# Substitutions in an antibody Fv against YqfC

The starting design, an antibody Fv, had no reliably predicted placement on its target, sporulation protein YqfC from Clostridiales Family XVII. Incertae Sedis. All structures and outcomes were computed by modelling and comparing complexes, not measured. Numbering is sequential along each chain.

Target: MSGKGRTIQRFTEILEIPPEVLVNVPRVEVVGHLQFRVENHRGLEQYEPHRVVLRIPDGRLIVTGRELVIGWIDKNELLVTGQVRSLVFKAGNL

Starting design: VH: QVQLVQSGAEVKKPGSSVKVSCKASGYTFSNSYIEWVRQAPGQGLEWMGIIDPIDGYTDYNQRFKGRVTITADESTSTAYMELSSLRSEDTAVYYCARASEAYGYSLDLWGQGTLVTVSS VL: DIVMTQTPLSLSVTPGQPASISCRSSQSLVGEFLLGGLHWYLQKPGQSPQLLIYEVSNRFSGVPDRFSGSGSGTDFTLKISRVEAEDVGVYYCMQYWNFTSTFGQGTKLEIK

Backbone model:
Amino acid sequence: MSGKGRTIQRFTEILEIPPEVLVNVPRVEVVGHLQFRVENHRGLEQYEPHRVVLRIPDGRLIVTGRELVIGWIDKNELLVTGQVRSLVFKAGNL
Amino acid sequence: QVQLVQSGAEVKKPGSSVKVSCKASGYTFSNSYIEWVRQAPGQGLEWMGIIDPIDGYTDYNQRFKGRVTITADESTSTAYMELSSLRSEDTAVYYCARASEAYGYSLDLWGQGTLVTVSS
Amino acid sequence: DIVMTQTPLSLSVTPGQPASISCRSSQSLVGEFLLGGLHWYLQKPGQSPQLLIYEVSNRFSGVPDRFSGSGSGTDFTLKISRVEAEDVGVYYCMQYWNFTSTFGQGTKLEIK
């Protein structure tokens, strides 16, 4: 909870990201145009076959595509399969 | 100051169209959704649709059957709602309102409303 | 389609007395992982609606503490502990879910 922003800036030179940073940032894995997986999401803002919007700690992630289907979701992870066309990170307003 | 300012009242004939503008100021326009809500005389609030200004993505209340078009111009921080094929039943006050994540996508900021009167 | 049902549709209250307004959703307001919320608005005579309560129970800035919200699942309640003359107007619940907003019918509050 506390100290989040300061900690991230100090780790840019490290080969490994410290565990406390990983808890507070989204981790996105994309396999070609076939699927994406997101860790540390804060929920689905929108889910449609052509558009998936996630809340993330620093704003939102907008994914566009075709025939996007949730493979599975829990509190920590989301897997979506289908034709992935774009991923856009949008910073929060505040 | 943070505000939404709408265009002025309009009187229209049946079968015509109306386009209402909603200019945002005092906040980053693309970081929040804009929703449109109308209220016929003596009636409750009716949701019309929503736009995400970042990419123009929209969704609409199916009751309007494609008569509503919502657009946004980020360069002028202005959203628009156009209602076509007007009928007398479309006489109402039309509101724009902001929805943001900070307040659970509630409508935390409202325009002053635009009266549209449709008379034969 | 989600339907929001408010009861009562009209309420006449003596100043200083409590008031309670119910809102029922035809479906649970939040899919397991979809973000959304239940919100309350007041529209005073001749004015635009204004936000009172967001996400069930959080008072918006400047809203007096005599207003409170509660509920879960499909049943939600707005309470006014002591009604004042300035509370006159129409109260609306609204659900936001998956890029869609749905209003209740409204509850008109009048002073006796």
């Amino acid at each position: 909870m506390s100290g989040k922003g300061r900690t991230i800036q100090r780790f840019t030179e490290i080969l490994e990201i410290p565990p406390e940073v990983l808890v507070n940032v989204p981790r996105v894995e994309v396999v070609g145009h076939l699927q994406f997986r997101v860790e540390n999401h804060r929920g689905l803002e929108q889910y449609e076959p052509h558009r998936v919007v996630l809340r993330i700690p620093d704003g939102r992630l907008i994914v566009t595509g075709r025939e996007l289907v949730i493979g599975w979701i829990d509190k920590n992870e989301l897997l979506v399969t289908g034709q992935v066309r774009s991923l856009v990170f949008k910073a929060g307003n505040l | 100051q943070v505000q939404l300012v709408q265009s002025g009242a309009e009187v229209k004939k049946p079968g015509s169209s109306v386009k209402v503008s909603c200019k945002a100021s005092g906040y980053t326009f693309s970081n929040s959704y804009i929703e449109w809500v109308r209220q016929a005389p003596g009636q409750g609030l009716e949701w019309m649709g929503i736009i995400d200004p970042i990419d123009g993505y929209t969704d609409y209340n199916q009751r309007f059957k494609g008569r509503v078009t919502i657009t946004a111009d980020e360069s002028t921080s202005t959203a628009y709602m156009e209602l076509s094929s007007l009928r007398s039943e479309d006489t109402a006050v039309y509101y724009c309102a902001r929805a943001s994540e900070a307040y659970g996508y509630s409508l935390d900021l409202w325009g002053q409303g635009t009266l549209v009167t449709v008379s034969s | 389609d989600i339907v929001m049902t408010q009861t009562p549709l009209s309420l006449s209250v003596t100043p200083g007395q409590p008031a309670s307004i119910s809102c029922r959703s035809s479906q649970s307001l939040v899919g397991e992982f979809l973000l959304g919320g239940l919100h309350w608005y007041l529209q005073k005579p001749g004015q635009s609606p204004q936000l009172l309560i967001y996400e069930v129970s959080n008072r918006f800035s400047g809203v007096p503490d005599r207003f409170s919200g509660s509920g879960s699942g499909t049943d939600f309640t707005l309470k006014i502990s002591r009604v004042e003359a300035e509370d006159v107007g129409v109260y609306y619940c609204m659900q936001y879910w998956n890029f869609t907003s749905t209003f209740g019918q409204g509850t008109k509050l009048e002073i006796k």

## 1. Heavy-chain Ser30 and Ala102, light-chain Phe99

With threonine in place of heavy-chain Ser30, valine in place of heavy-chain Ala102 and glycine in place of light-chain Phe99, the modelled complex seemed about as tightly bound. Thr30 hydrogen-bonded to target Lys90, Val102 rested against target Leu94, and Gly99 grazed target Gln46. The starting design remained the current lead.

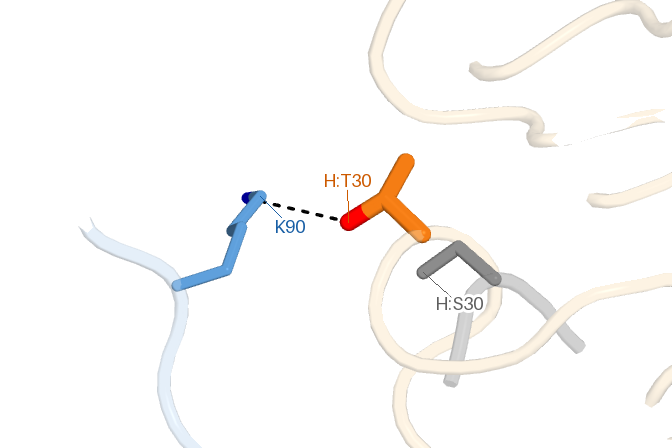
Threonine (orange) in place of heavy-chain Ser30 (gray), with target Lys90 (blue). Each close-up shows one of several predicted models, with close polar atoms joined by dashes; only those that persist from model to model count as bonds in the text.

## 2. Heavy-chain Glu101

Given tyrosine in place of heavy-chain Glu101, the antibody was predicted to bind more strongly. The tyrosine lay against target Arg55, plausibly because aromatic rings pair well with arginine's flat charged group. This mutant became the current lead.

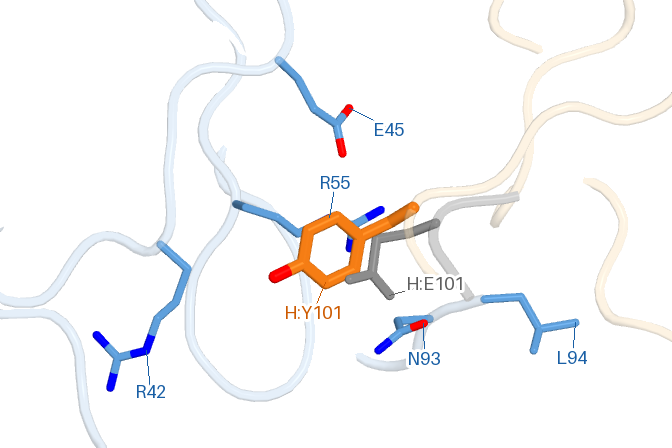
Tyrosine in place of heavy-chain Glu101, with target Glu45, Arg55 and Leu94.

## 3. Light-chain Gly37

Tyrosine in place of light-chain Gly37 greatly worsened predicted binding. The glycine had made no consistent contact, and the mutant could not be reliably placed, leaving the loss unexplained.

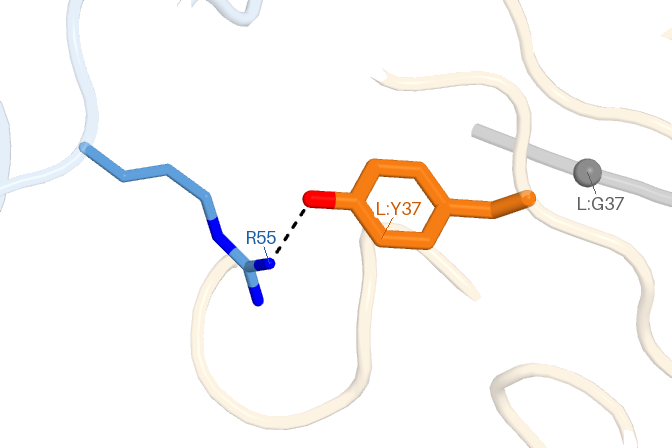
Tyrosine in place of light-chain Gly37, with target Arg55.

## 4. Heavy-chain Ser30 and Ser100

Introducing threonine in place of heavy-chain Ser30 and asparagine in place of heavy-chain Ser100 gave tighter predicted binding. Thr30 preserved a backbone hydrogen bond to target Arg60, while Asn100 lost serine's contact with target Leu94. These contacts did not explain the gain. Both substitutions were kept.

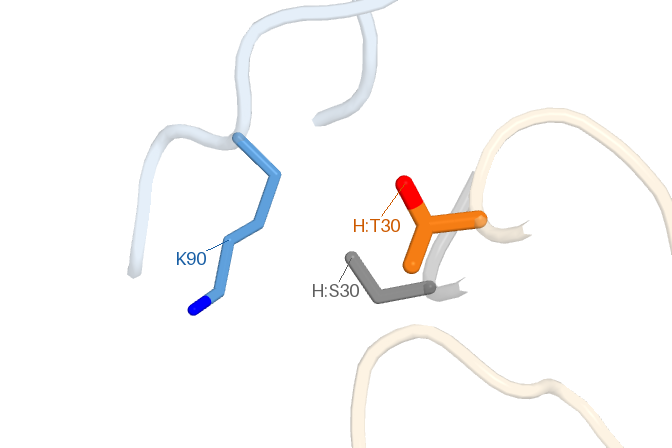
Threonine in place of heavy-chain Ser30, with target Lys90.

## 5. Heavy-chain Tyr33 and Tyr101, light-chain Gly37

With alanine in place of heavy-chain Tyr33, glutamate in place of heavy-chain Tyr101 and tyrosine in place of light-chain Gly37, computed affinity improved over the current lead. The antibody shifted position. Ala33 lost tyrosine's hydrogen bonds to target Glu45 and Gln46, while Tyr37 now hydrogen-bonded to that glutamate. Glu101 exchanged contact with target Arg55 for a backbone hydrogen bond to target Arg60 and a salt bridge with target Lys90. Heavy-chain Asp52 switched its salt bridge from that arginine to the same lysine.

Removing Tyr33 may have made room for the previously unfavorable Tyr37, although no mutant isolated this. All three substitutions were kept.

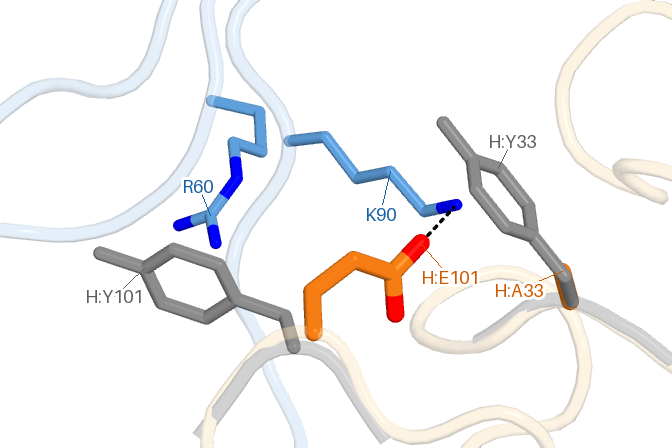
Glutamate and alanine in place of heavy-chain Tyr101 and Tyr33, with target Arg60 and Lys90 and the old binder overlaid on the new pose.

## 6. Heavy-chain Tyr57, light-chain Leu35

With glutamine in place of heavy-chain Tyr57 and threonine in place of light-chain Leu35, the modelled complex seemed far more loosely bound. Tyr57 had hydrogen-bonded to target Gln46 and lain across target His50 and Arg51; glutamine reached only the latter two. Thr35 kept a backbone hydrogen bond with target Leu44 but lost contact with target Gly43 and Glu45. Either loss could have contributed.

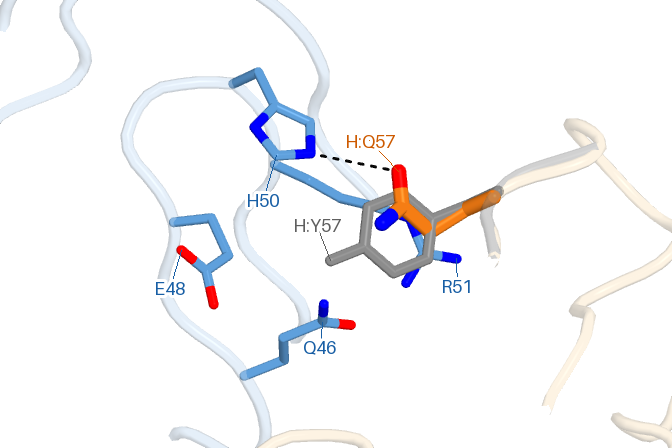
Glutamine in place of heavy-chain Tyr57, with target Gln46, Glu48, His50 and Arg51.

## 7. Heavy-chain Tyr105, light-chain Tyr37 and Glu55

Given tryptophan in place of heavy-chain Tyr105, histidine in place of light-chain Tyr37 and tyrosine in place of light-chain Glu55, the antibody was predicted to bind far less strongly. No dependable pose emerged. Both replaced tyrosines had hydrogen-bonded to target Glu45, so losing their hydroxyls was a plausible cause; Glu55 had only brushed target Arg55.

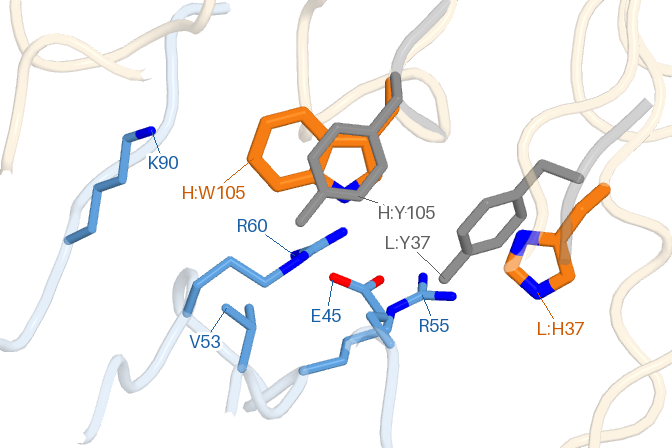
Tryptophan in place of heavy-chain Tyr105 and histidine in place of light-chain Tyr37, overlaid on the earlier pose with target Glu45, Arg55 and Arg60.

## 8. Heavy-chain Ser32, Tyr57 and Asn100

Leucine, glutamate and histidine in place of heavy-chain Ser32, Tyr57 and Asn100, respectively, greatly worsened predicted binding. The mutant's placement was uncertain. Besides removing the Tyr57 ring, it replaced small polar residues that had hydrogen-bonded to target Asn93, so no single cause could be assigned.

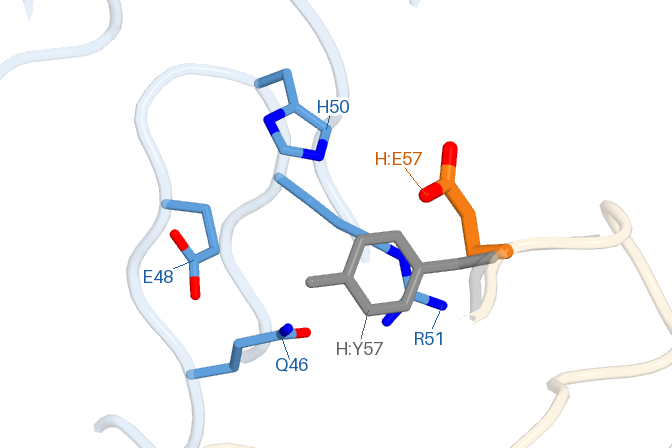
Glutamate in place of heavy-chain Tyr57, overlaid on the earlier pose with target Gln46, Glu48 and Arg51.

## 9. Heavy-chain Tyr27, Asp55 and Arg98

Introducing asparagine, glutamate and tyrosine in place of heavy-chain Tyr27, Asp55 and Arg98, respectively, gave looser predicted binding. Glu55 preserved the salt bridge with target Arg51. However, positions 27 and 98 lost touch with target Asn93, and heavy-chain Asn100 lost its hydrogen bond to that residue's backbone, suggesting a poorer hold on the target's tail.

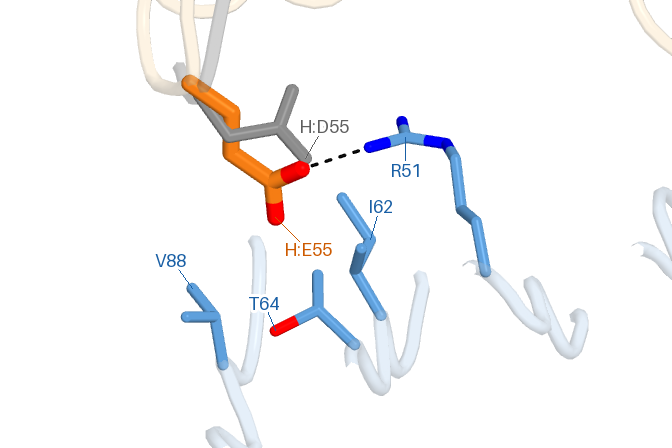
Glutamate in place of heavy-chain Asp55, with target Arg51, Ile62 and Val88.

## 10. Heavy-chain Glu101

With tyrosine in place of heavy-chain Glu101, computed affinity declined relative to the current lead. The salt bridge with target Lys90 became a hydrogen bond, and heavy-chain Tyr105 lost its hydrogen bond to target Arg60. Tyrosine had helped in mutant 2, but in the shifted pose this position faced a lysine that apparently favored negative charge.

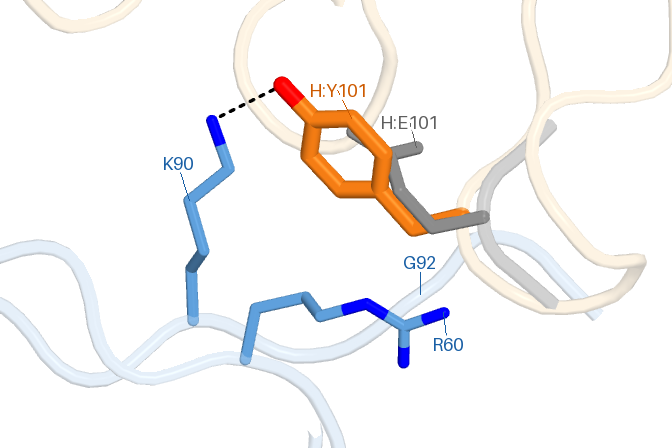
Tyrosine in place of heavy-chain Glu101, with target Arg60, Lys90 and Gly92.

## 11. Heavy-chain Tyr105

With arginine in place of heavy-chain Tyr105, the modelled complex seemed more loosely bound. The neutral tyrosine had hydrogen-bonded to both target Glu45 and Arg60. Arginine formed a salt bridge with the glutamate but brought positive charge near target Arg60 and Lys90, and repulsion probably outweighed the gain.

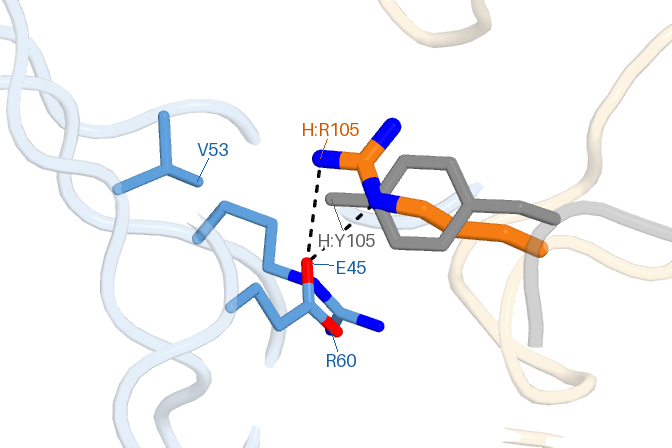
Arginine in place of heavy-chain Tyr105, with target Glu45, Val53 and Arg60.

## 12. Heavy-chain Asn31, light-chain Leu34

Given serine in place of heavy-chain Asn31 and phenylalanine in place of light-chain Leu34, the antibody was predicted to bind about as strongly. Phe34 extended leucine's contacts to target Glu45 and Tyr47, while Ser31 lost contact with target Ala91 and Gly92. Gains and losses may have cancelled, and neither substitution was kept.

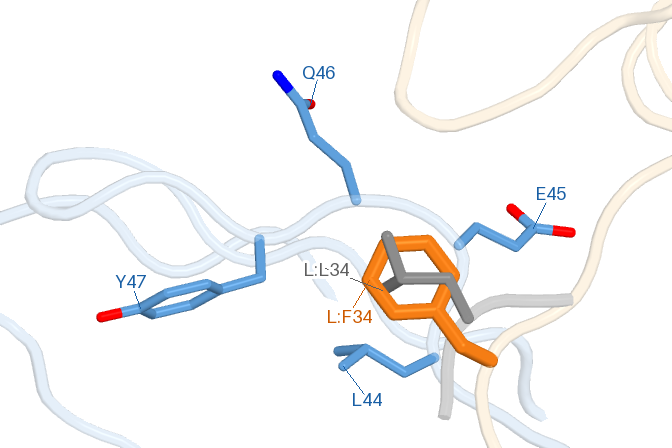
Phenylalanine in place of light-chain Leu34, with target Leu44 through Tyr47.

## 13. Heavy-chain Tyr57

Glutamine in place of heavy-chain Tyr57, on its own, greatly worsened predicted binding and left no reliable pose. This substitution could therefore account for the result in mutant 6. A flexible amide presumably could not replace the broad ring against target Gln46, His50 and Arg51.

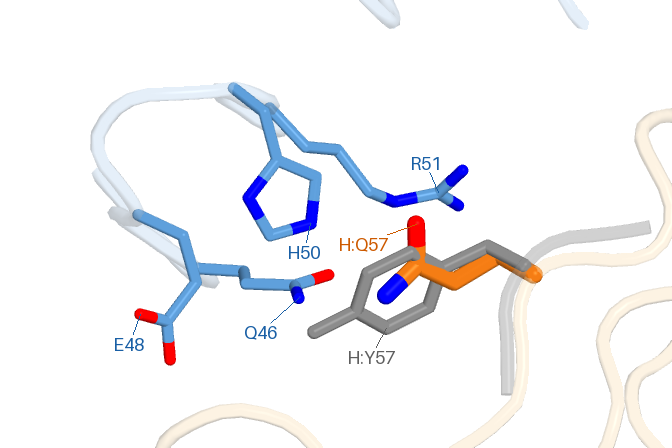
Glutamine in place of heavy-chain Tyr57, with target Gln46, His50 and Arg51.

## 14. Heavy-chain Ser32 and Asp55

Introducing valine in place of heavy-chain Ser32 and tyrosine in place of heavy-chain Asp55 gave much looser predicted binding, with placement unresolved. The mutant lacked both the hydroxyl suited to target Asn93 and the charge paired with target Arg51; either might have mattered.

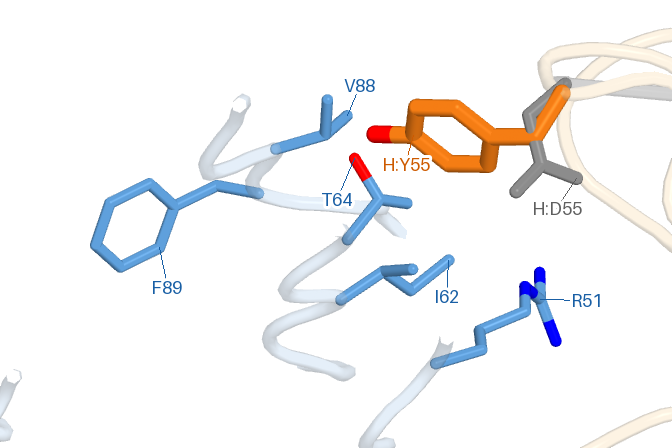
Tyrosine in place of heavy-chain Asp55, overlaid on the earlier pose with target Arg51, Ile62 and Val88.

## 15. Heavy-chain Tyr57, light-chain Tyr37

With leucine in place of heavy-chain Tyr57 and aspartate in place of light-chain Tyr37, computed affinity fell far below that of the current lead. No trustworthy pose was found. Leucine could not supply tyrosine's hydrogen bond to target Gln46, and aspartate may have repelled target Glu45.

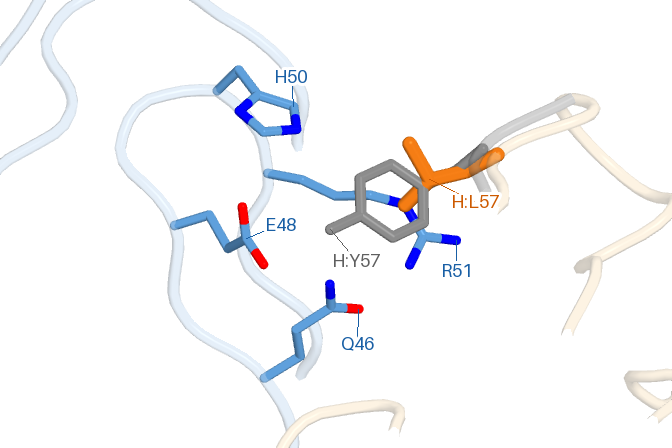
Leucine in place of heavy-chain Tyr57, with target Gln46, His50 and Arg51.

## 16. Light-chain Leu35 and Phe99

With glutamine in place of light-chain Leu35 and serine in place of light-chain Phe99, the modelled complex seemed more tightly bound. Gln35 lost leucine's packing but retained the backbone hydrogen bond with target Leu44, and Ser99 still touched target Gln46. Heavy-chain Tyr57 gained a hydrogen bond to target Glu48, and light-chain Asn98 settled against target Gln46, suggesting an indirect benefit. Both substitutions were kept.

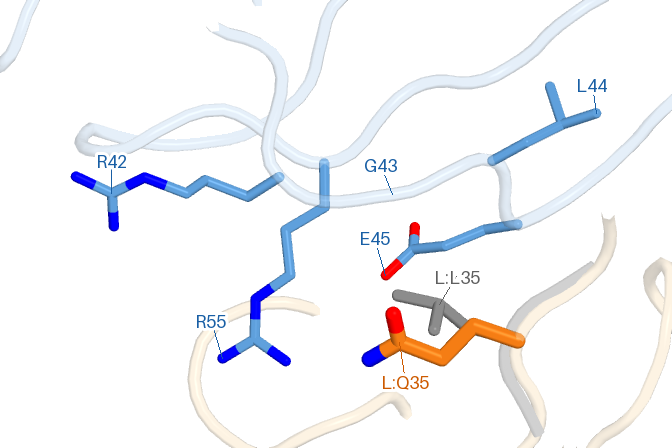
Glutamine in place of light-chain Leu35, with target Gly43, Leu44 and Glu45.

## The final design and the target's preferences

Mutant 16 was best overall, with far better predicted binding than the start. It differed by heavy-chain Thr30, Ala33 and Asn100 and light-chain Gln35, Tyr37 and Ser99.

Final design: VH: QVQLVQSGAEVKKPGSSVKVSCKASGYTFTNSAIEWVRQAPGQGLEWMGIIDPIDGYTDYNQRFKGRVTITADESTSTAYMELSSLRSEDTAVYYCARANEAYGYSLDLWGQGTLVTVSS VL: DIVMTQTPLSLSVTPGQPASISCRSSQSLVGEFLQGYLHWYLQKPGQSPQLLIYEVSNRFSGVPDRFSGSGSGTDFTLKISRVEAEDVGVYYCMQYWNSTSTFGQGTKLEIK

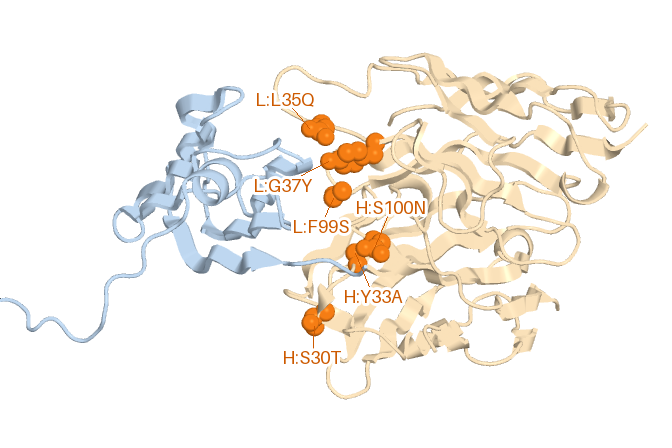
The final complex, with the target pale blue, the binder pale orange and side chains differing from the start as orange spheres.

In the final pose, the predictions most clearly favored tyrosine at heavy-chain 57, spanning target Gln46, Glu48, His50 and Arg51. Single substitutions also supported glutamate at heavy-chain 101 against target Lys90, and neutral tyrosine at heavy-chain 105 between target Glu45 and Arg60.

Contacts and combined substitutions gave less direct support for acids at heavy-chain 52 and 55 facing target Arg51, small polar residues at heavy-chain 32 and 100 holding target Asn93, and light-chain Tyr37 engaging target Glu45, perhaps only when heavy-chain 33 was small. Light-chain 35 bonded to target Leu44 through its backbone with every side chain tried.

Overall, the predictions favored acids opposite the target's basic residues and tyrosines along its Glu45–Glu48 stretch. They disfavored replacing those tyrosines, disturbing contacts with target Asn93, or placing positive charge beside target Arg60 and Lys90.